Biochemist: How does a binder grip a surface where acidic and polar side chains sit among exposed hydrophobic ones? It has to cover the greasy patches without stranding a charge. Our target is a DUF7668 domain-containing protein from an unclassified Pseudomonas.

Target sequence: MRVLPHEASKELLSIITLLTNGQYQKIESLTSKGGLTADEMCRAIDDYGQKLTTPTSEELNSSIDAIKINCSNKEAWSIQLPLWTEEEGESDLTLEVTVTLSNGDGIQIQIENIHIL

Starting minibinder: SRARREWGKALSSLTRLLKYSPLPPFQALGVQLEPLGEQLKREPGLRAESLAGIDGLFARVRAIIATSDEVDPDEARRMLENMDIFQRAVAAD

In silico complex, binder last:
Amino acid sequence: MRVLPHEASKELLSIITLLTNGQYQKIESLTSKGGLTADEMCRAIDDYGQKLTTPTSEELNSSIDAIKINCSNKEAWSIQLPLWTEEEGESDLTLEVTVTLSNGDGIQIQIENIHIL
Amino acid sequence: SRARREWGKALSSLTRLLKYSPLPPFQALGVQLEPLGEQLKREPGLRAESLAGIDGLFARVRAIIATSDEVDPDEARRMLENMDIFQRAVAAD
């Protein structure tokens, strides 16, 4: 099984930082259409009711659950990772994304859900 | 609770491992497992009927792993680990 590229981990940390800062529209502009909208992301986080923080790279990398998607013409991974909060540290709130490698060297991220698994 | 967190994560990982597997029997089991997991998560307690349904699916996953030459060893290991984590966590919950 191929491992998730390091650049994908960097992009995920960037997304988490934007979530922590409440920049949901920025996330929506940076991620694939069909994923969560800015309003959906905002609502999911507000409903959970805790203040997000950004984990260290080590915390993020050790918490990523990456599963290769069987896809004949692309490299893609189903990713789940916990979000961190001031109240809990590693929380029950989970960010689900699909990471796809594009031919042009880009990494495409689709935000699938933010919820308790 | 910590136990709820553990079995929720394990069940989600297992469902994704099954659904995204290249093997059609696993794909079919993942499609079946997903609604059972969602039902279990919505219930206020751990209903015996829901757990029995999931355990039956686990037995089928284990049977495929035991009898098929085509299962990727890493895929099988991760499936077995998540089933074990789920069963331990629900027992603790």

Structural biologist: Its first helix supplies most of the contacts, lying against the target's strands and loops. All the structures and binding effects we discuss are computed predictions, not measurements.

Biochemist: The first candidate mutates the binder with Arg16Tyr. What does that replace?

Structural biologist: An arginine that forms a salt bridge with target Asp65, hydrogen-bonds to Ser78 and Gln80, and rests against Ile67. Predicted affinity falls sharply. The binder shifts, and tyrosine meets target Ser78, Glu96 and Glu112. A rigid, neutral ring probably cannot reproduce the original network.

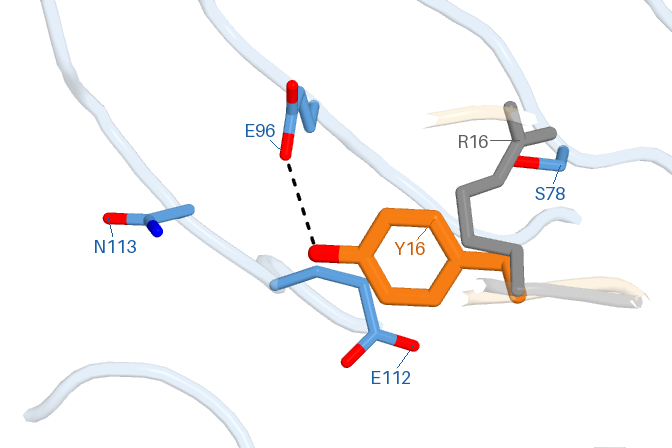
Arg16Tyr near target Ser78, Glu96 and Glu112, with the old binder overlaid on the new pose; old side chains are gray, new ones orange and target residues blue. Throughout, dashed lines are the polar contacts of just the one model drawn; some don't hold up in repeat predictions, and the text doesn't count them.

Biochemist: What about Arg78Lys, in the fourth helix?

Structural biologist: Binder Arg78 pairs with target Asp65 and hydrogen-bonds to the Ala66 backbone. The candidate ranks worse. Lysine only grazes target Met1, suggesting that charge alone cannot replace arginine's reach and branched hydrogen-bonding head.

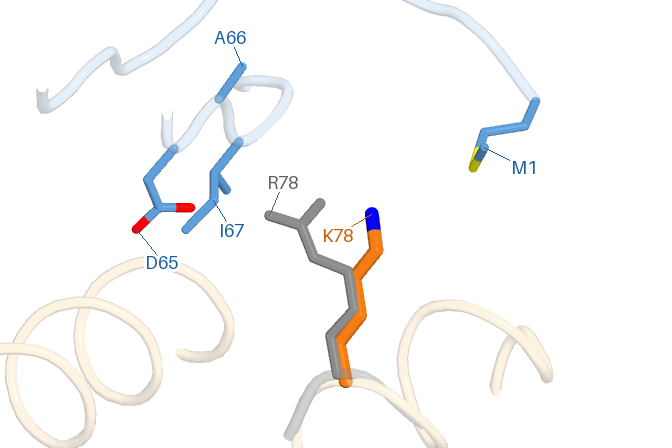
Arg78Lys with target Met1, Asp65 and Ala66.

Biochemist: And Asp74Val/Arg78Tyr?

Structural biologist: That replaces the same arginine and an aspartate that brushes target Met1. It comes out behind in the prediction. Valine finds no lasting partner, and tyrosine leans on Met1. Losing the Asp65 pairing may again matter, though the mutations aren't separated.

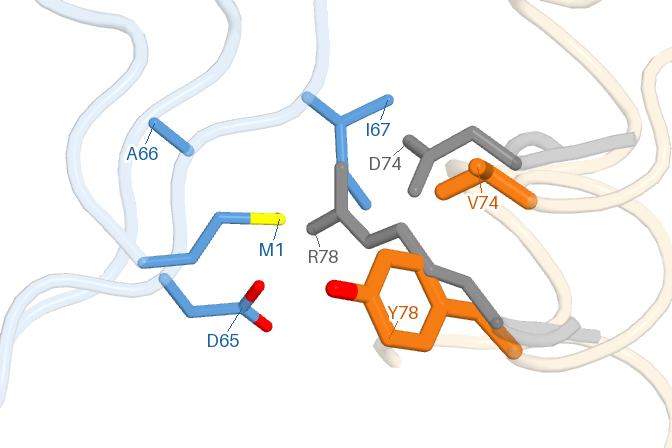
Asp74Val/Arg78Tyr with target Met1, Asp65 and Ala66.

Biochemist: How does Arg4Leu/Lys41Ile fare?

Structural biologist: Binder Arg4 skims target Ile116 and Leu117, while Lys41 lies against Leu117 and hydrogen-bonds to its backbone. The pair is predicted to weaken binding. Leucine makes no sustained contact, and isoleucine hardly reaches those residues. Its side chain cannot donate that hydrogen bond, one possible cost.

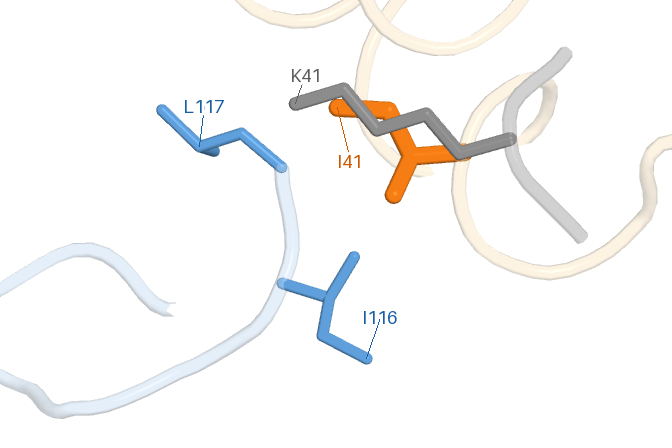
Lys41Ile with target Ile116 and Leu117.

Biochemist: Take Arg16His/Gln27Tyr.

Structural biologist: Arg16 holds the network around target Asp65; binder Gln27 has no regular partner. This ranks far worse. Tyr27 also stays off the target, while histidine makes only glancing contacts, plausibly because it is short and mostly neutral.

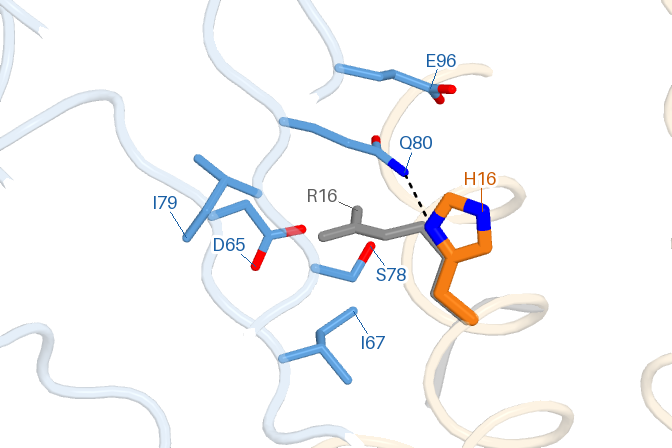
Arg16His with target Asp65, Ile67, Ser78 and Gln80.

Biochemist: What happens with Ser12Lys?

Structural biologist: Binder Ser12 hydrogen-bonds to target Gln80 and sits against Leu117. Predicted affinity falls steeply. Lysine gains a salt bridge to target Glu96, but hydrogen bonds disappear from binder Arg16 to Gln80, Tyr20 to Asn70, and Lys41 to Leu117. The extra bulk seems to disturb the helix's seating.

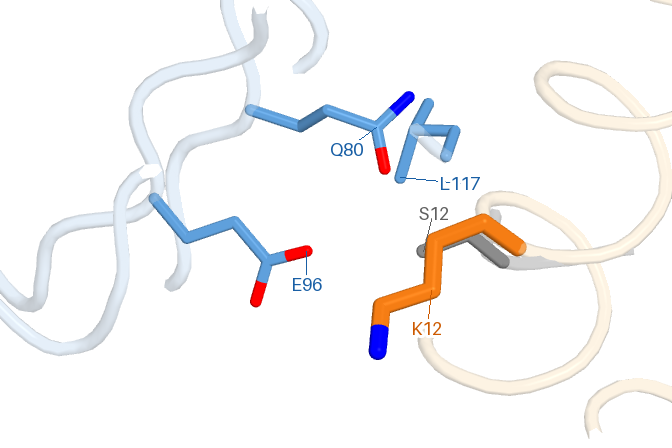
Ser12Lys with target Gln80, Glu96 and Leu117.

Biochemist: And Arg5Lys/Lys41Leu?

Structural biologist: Binder Arg5 forms a salt bridge with target Asp92, and Lys41 bonds to the Leu117 backbone. The candidate comes out far behind in the prediction. Lys5 keeps the bridge, whereas Leu41 loses the hydrogen bond and most of its contact. That casts suspicion on position 41 without isolating it.

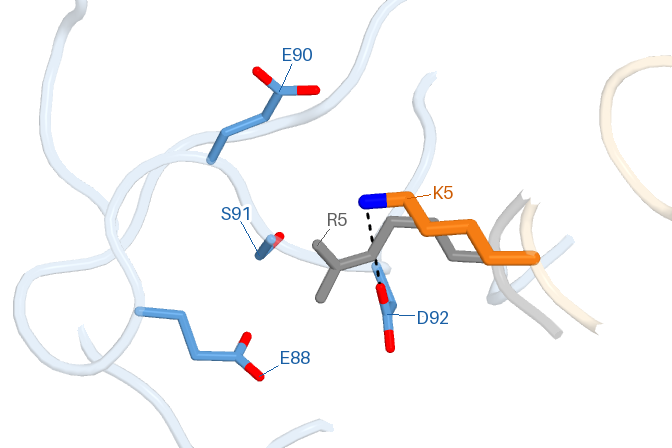
Arg5Lys with target Glu90 and Asp92.

Biochemist: What of Arg5His/Tyr20Asp?

Structural biologist: Besides the Asp92 bridge, this removes binder Tyr20, which covers target Ile69 and Ser78 and makes a backbone-to-backbone hydrogen bond with Asn70. It ranks much worse. No reliable binding arrangement emerges, so I can only suggest that a small acid makes poor cover for Ile69.

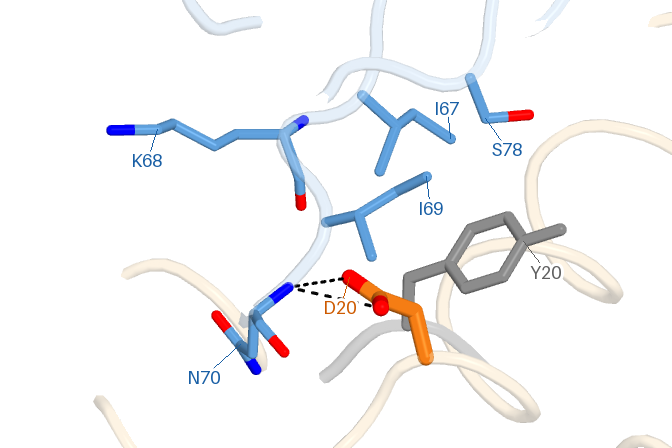
Tyr20Asp with target Ile69, Asn70 and Ser78.

Biochemist: How about Ser12Met?

Structural biologist: It replaces the serine beside target Gln80 and Leu117, and is predicted to weaken binding greatly. Methionine contacts both, plus Glu96 and His115, yet binder Tyr20 and Lys41 lose their hydrogen bonds to the target backbone. An uncharged residue causing similar disruption to lysine points toward size as the problem.

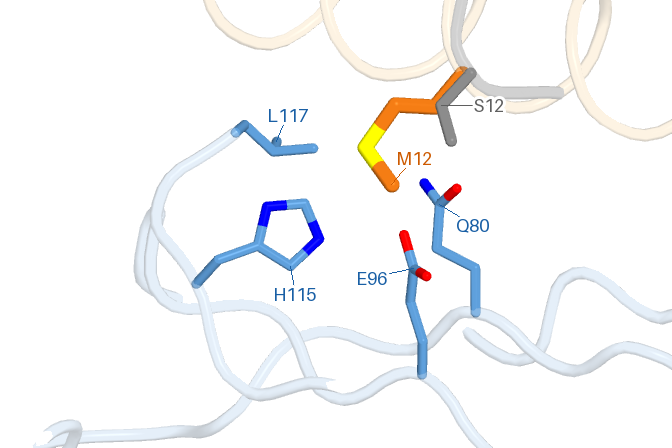
Ser12Met with target Gln80, Glu96, His115 and Leu117.

Biochemist: And Arg5His alone?

Structural biologist: The arginine's bridge to target Asp92 goes, and the ranking is essentially unchanged. Histidine rests against Asp92, although binder Lys41 loses its hydrogen bond. So the bridge looks dispensable, and Tyr20Asp becomes the likelier culprit in the earlier pair.

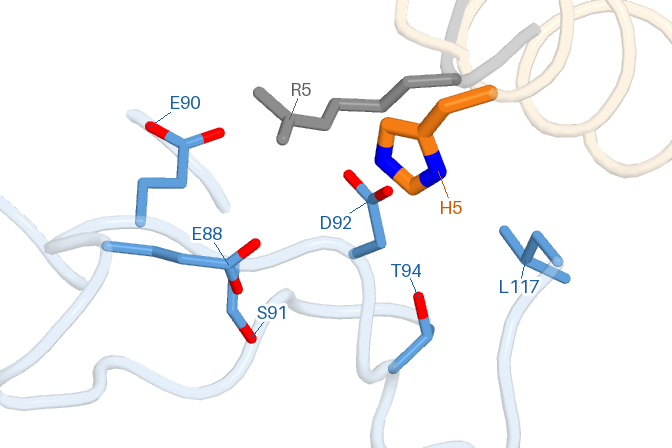
Arg5His with target Glu90, Asp92 and Leu117.

Biochemist: Consider Arg16Ala/Lys41Arg.

Structural biologist: These alter the contacts around target Asp65 and at Leu117, respectively. Predicted affinity falls a long way. Alanine scarcely reaches the target, Arg41 moves to target His115, and the binder shifts, losing its Ser12 and Ser13 hydrogen bonds to target Gln80 and Asp65. Removing the long side chain at 16 probably contributes.

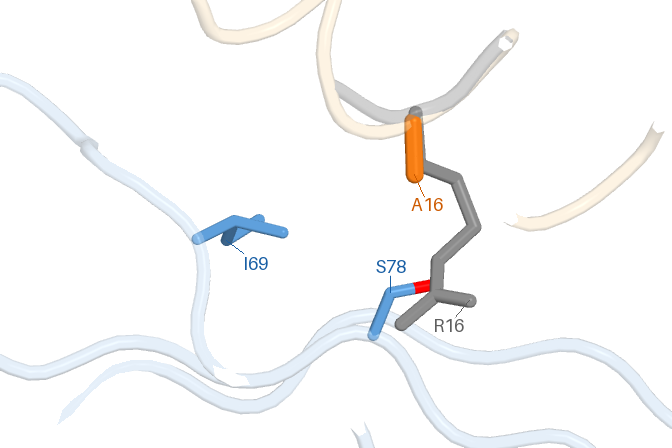
Arg16Ala with target Ile69 and Ser78, the old binder overlaid on the new pose.

Biochemist: What about Ser12Lys/Lys41Arg?

Structural biologist: Both original residues touch target Leu117, and the serine also bonds to Gln80. The combination ranks far worse. Lys12 pairs with target Glu96 and Arg41 bonds to the Ile116 backbone, but binder Arg16 and Tyr20 lose the same hydrogen bonds as with Ser12Lys alone. Arginine apparently cannot offset the crowding.

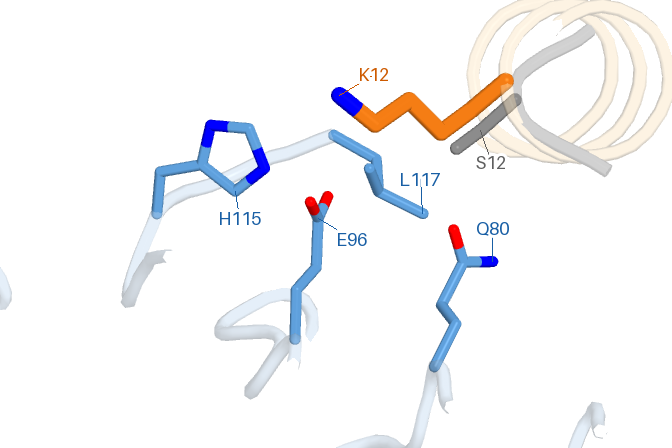
Ser12Lys with target Gln80, Glu96 and Leu117.

Biochemist: And Arg5Gln?

Structural biologist: It gives up the salt bridge to target Asp92, and predicted affinity holds about steady. Glutamine lies against Asp92 and hydrogen-bonds to it, further evidence that this position needs no charge.

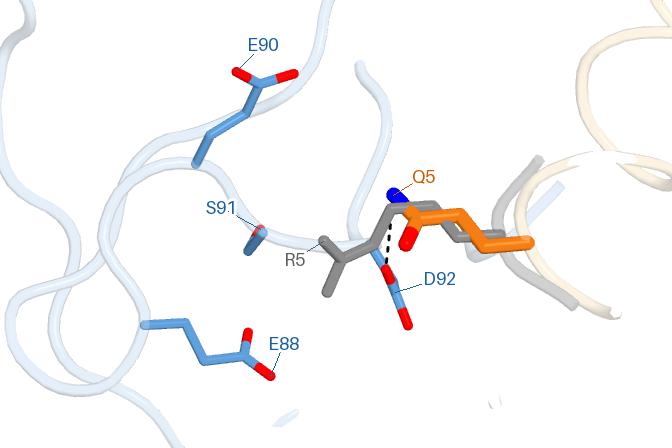
Arg5Gln with target Glu90 and Asp92.

Biochemist: What does Arg16Glu do?

Structural biologist: It reverses the charge facing target Asp65, Ser78 and Gln80. The candidate lands far behind in the prediction, and its placement is too uncertain to read contacts from. Repulsion from target Asp65 and Glu96 is a reasonable inference.

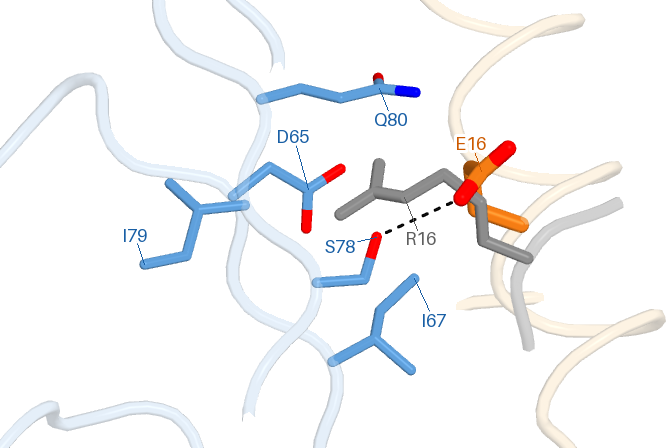
Arg16Glu with target Asp65, Ser78 and Gln80.

Biochemist: How about Arg5Ile?

Structural biologist: Again the residue bridging to target Asp92 is replaced. This ranks better and becomes the baseline. Isoleucine nestles against Asp92, while the binder's own Arg2 takes over the salt bridge. The design may benefit from having both packing and charge pairing there.

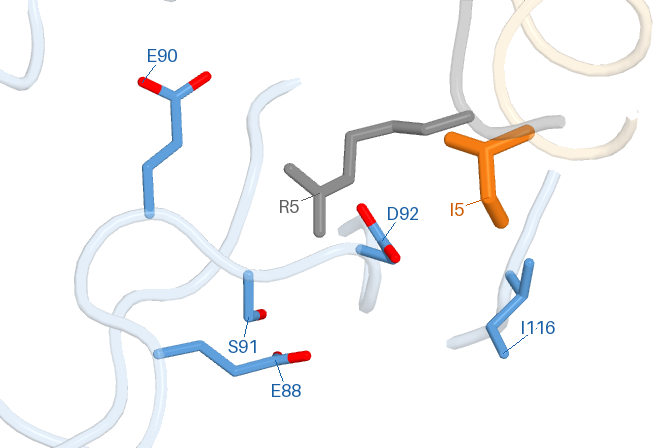
Arg5Ile with target Glu90, Asp92 and Ile116.

Biochemist: On that baseline, what about Arg16Leu?

Structural biologist: Arg16 combines contact against target Ile67 with bonds to Asp65, Ser78 and Gln80. Predicted affinity falls heavily. Leucine still touches Ile67 and Gln80 but makes none of the polar bonds, so hydrophobic contact alone appears insufficient.

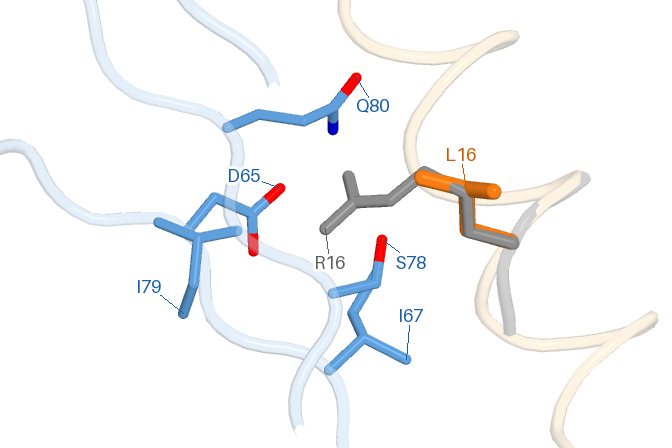
Arg16Leu with target Asp65, Ile67, Ser78 and Gln80.

Biochemist: And Pro22Val?

Structural biologist: This binder loop proline rests against target Asn70. The candidate ranks about level with the baseline. Valine keeps the contact, suggesting that either compact nonpolar residue serves.

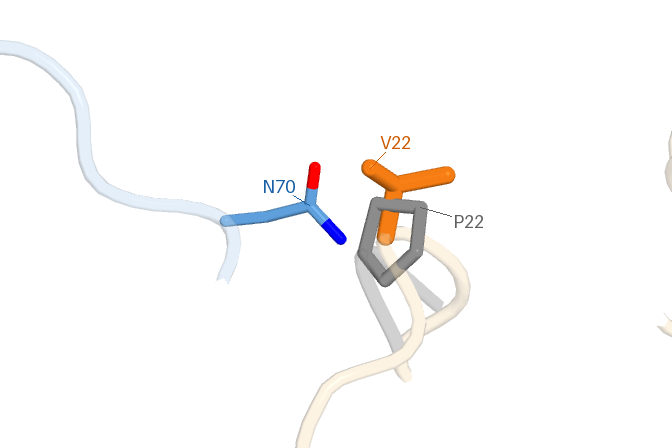
Pro22Val with target Asn70.

Biochemist: What happens with Ile5Ser/Ser12Gln?

Structural biologist: Ile5 touches target Asp92, and Ser12 touches Gln80 and Leu117. The pair is predicted to weaken binding substantially. Ser5 hydrogen-bonds to Asp92 and Gln12 to target Glu96, but binder Arg16 loses packing against Gln80, and Lys41 its hydrogen bond. That fits crowding at 12, though losing isoleucine could contribute.

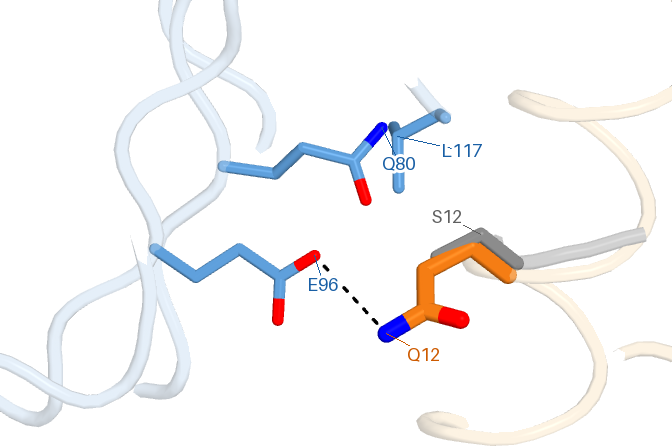
Ser12Gln with target Gln80, Glu96 and Leu117.

Biochemist: And Arg16Lys/Glu75Asp?

Structural biologist: Arg16 bridges to target Asp65 and contacts Ile67, Ser78 and Gln80; binder Glu75 has no consistent partner. This comes out ahead in the prediction and becomes the baseline. Lysine keeps contact with Ile67, Ser78 and Gln80 but pairs with target Glu96 instead. Asp75 forms a salt bridge with the target's Arg2, and binder Ser13 gains a hydrogen bond to Gln80. A long, positive side chain seems to preserve the network, but either mutation could supply the gain.

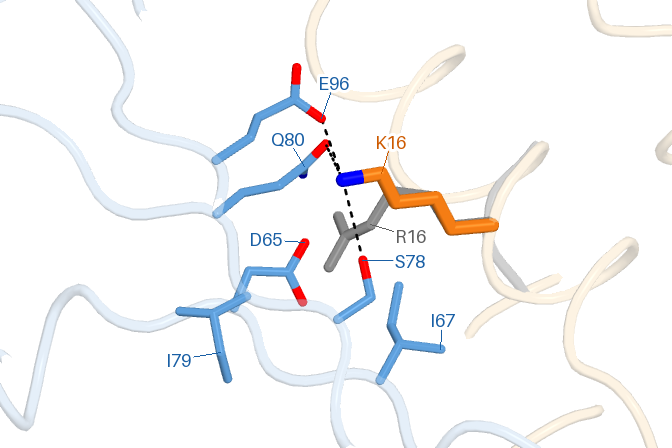
Arg16Lys with target Asp65, Ser78, Gln80 and Glu96.

Biochemist: Which design is best overall?

Structural biologist: The one carrying Arg5Ile/Arg16Lys/Glu75Asp. It ranks better than the start, and its interface is confidently predicted.

Final sequence: SRARIEWGKALSSLTKLLKYSPLPPFQALGVQLEPLGEQLKREPGLRAESLAGIDGLFARVRAIIATSDEVDPDDARRMLENMDIFQRAVAAD

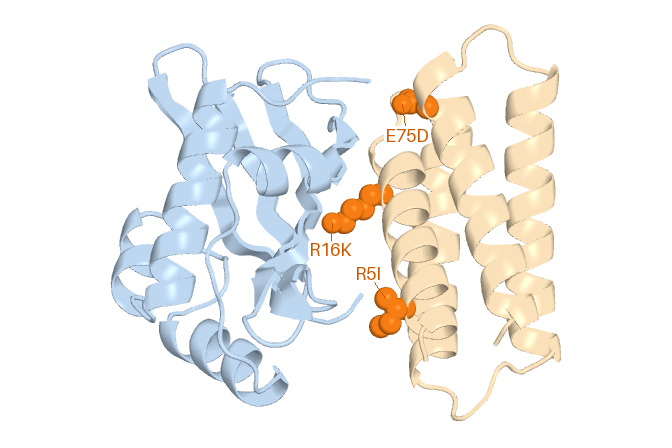
The final complex, with the target pale blue, the binder pale orange and the changed side chains as orange spheres.

Biochemist: So what does this target want from a binder?

Structural biologist: The predictions favor a long, positive side chain at binder position 16, spanning target Ile67, Ser78 and Gln80 to reach an acid. They favor a small serine at 12 and arginine at 78, facing target Asp65 and Ala66. Isoleucine suits position 5, with binder Arg2 pairing with target Asp92.

Less directly, they support keeping Tyr20 over target Ile69, Lys41 at the Leu117 backbone, and Asp74 and Asp75 beside the target's Arg2. Avoid neutral or acidic residues at 16, shortening Arg78, and bulk at 12, where new contacts come at the expense of hydrogen bonds elsewhere.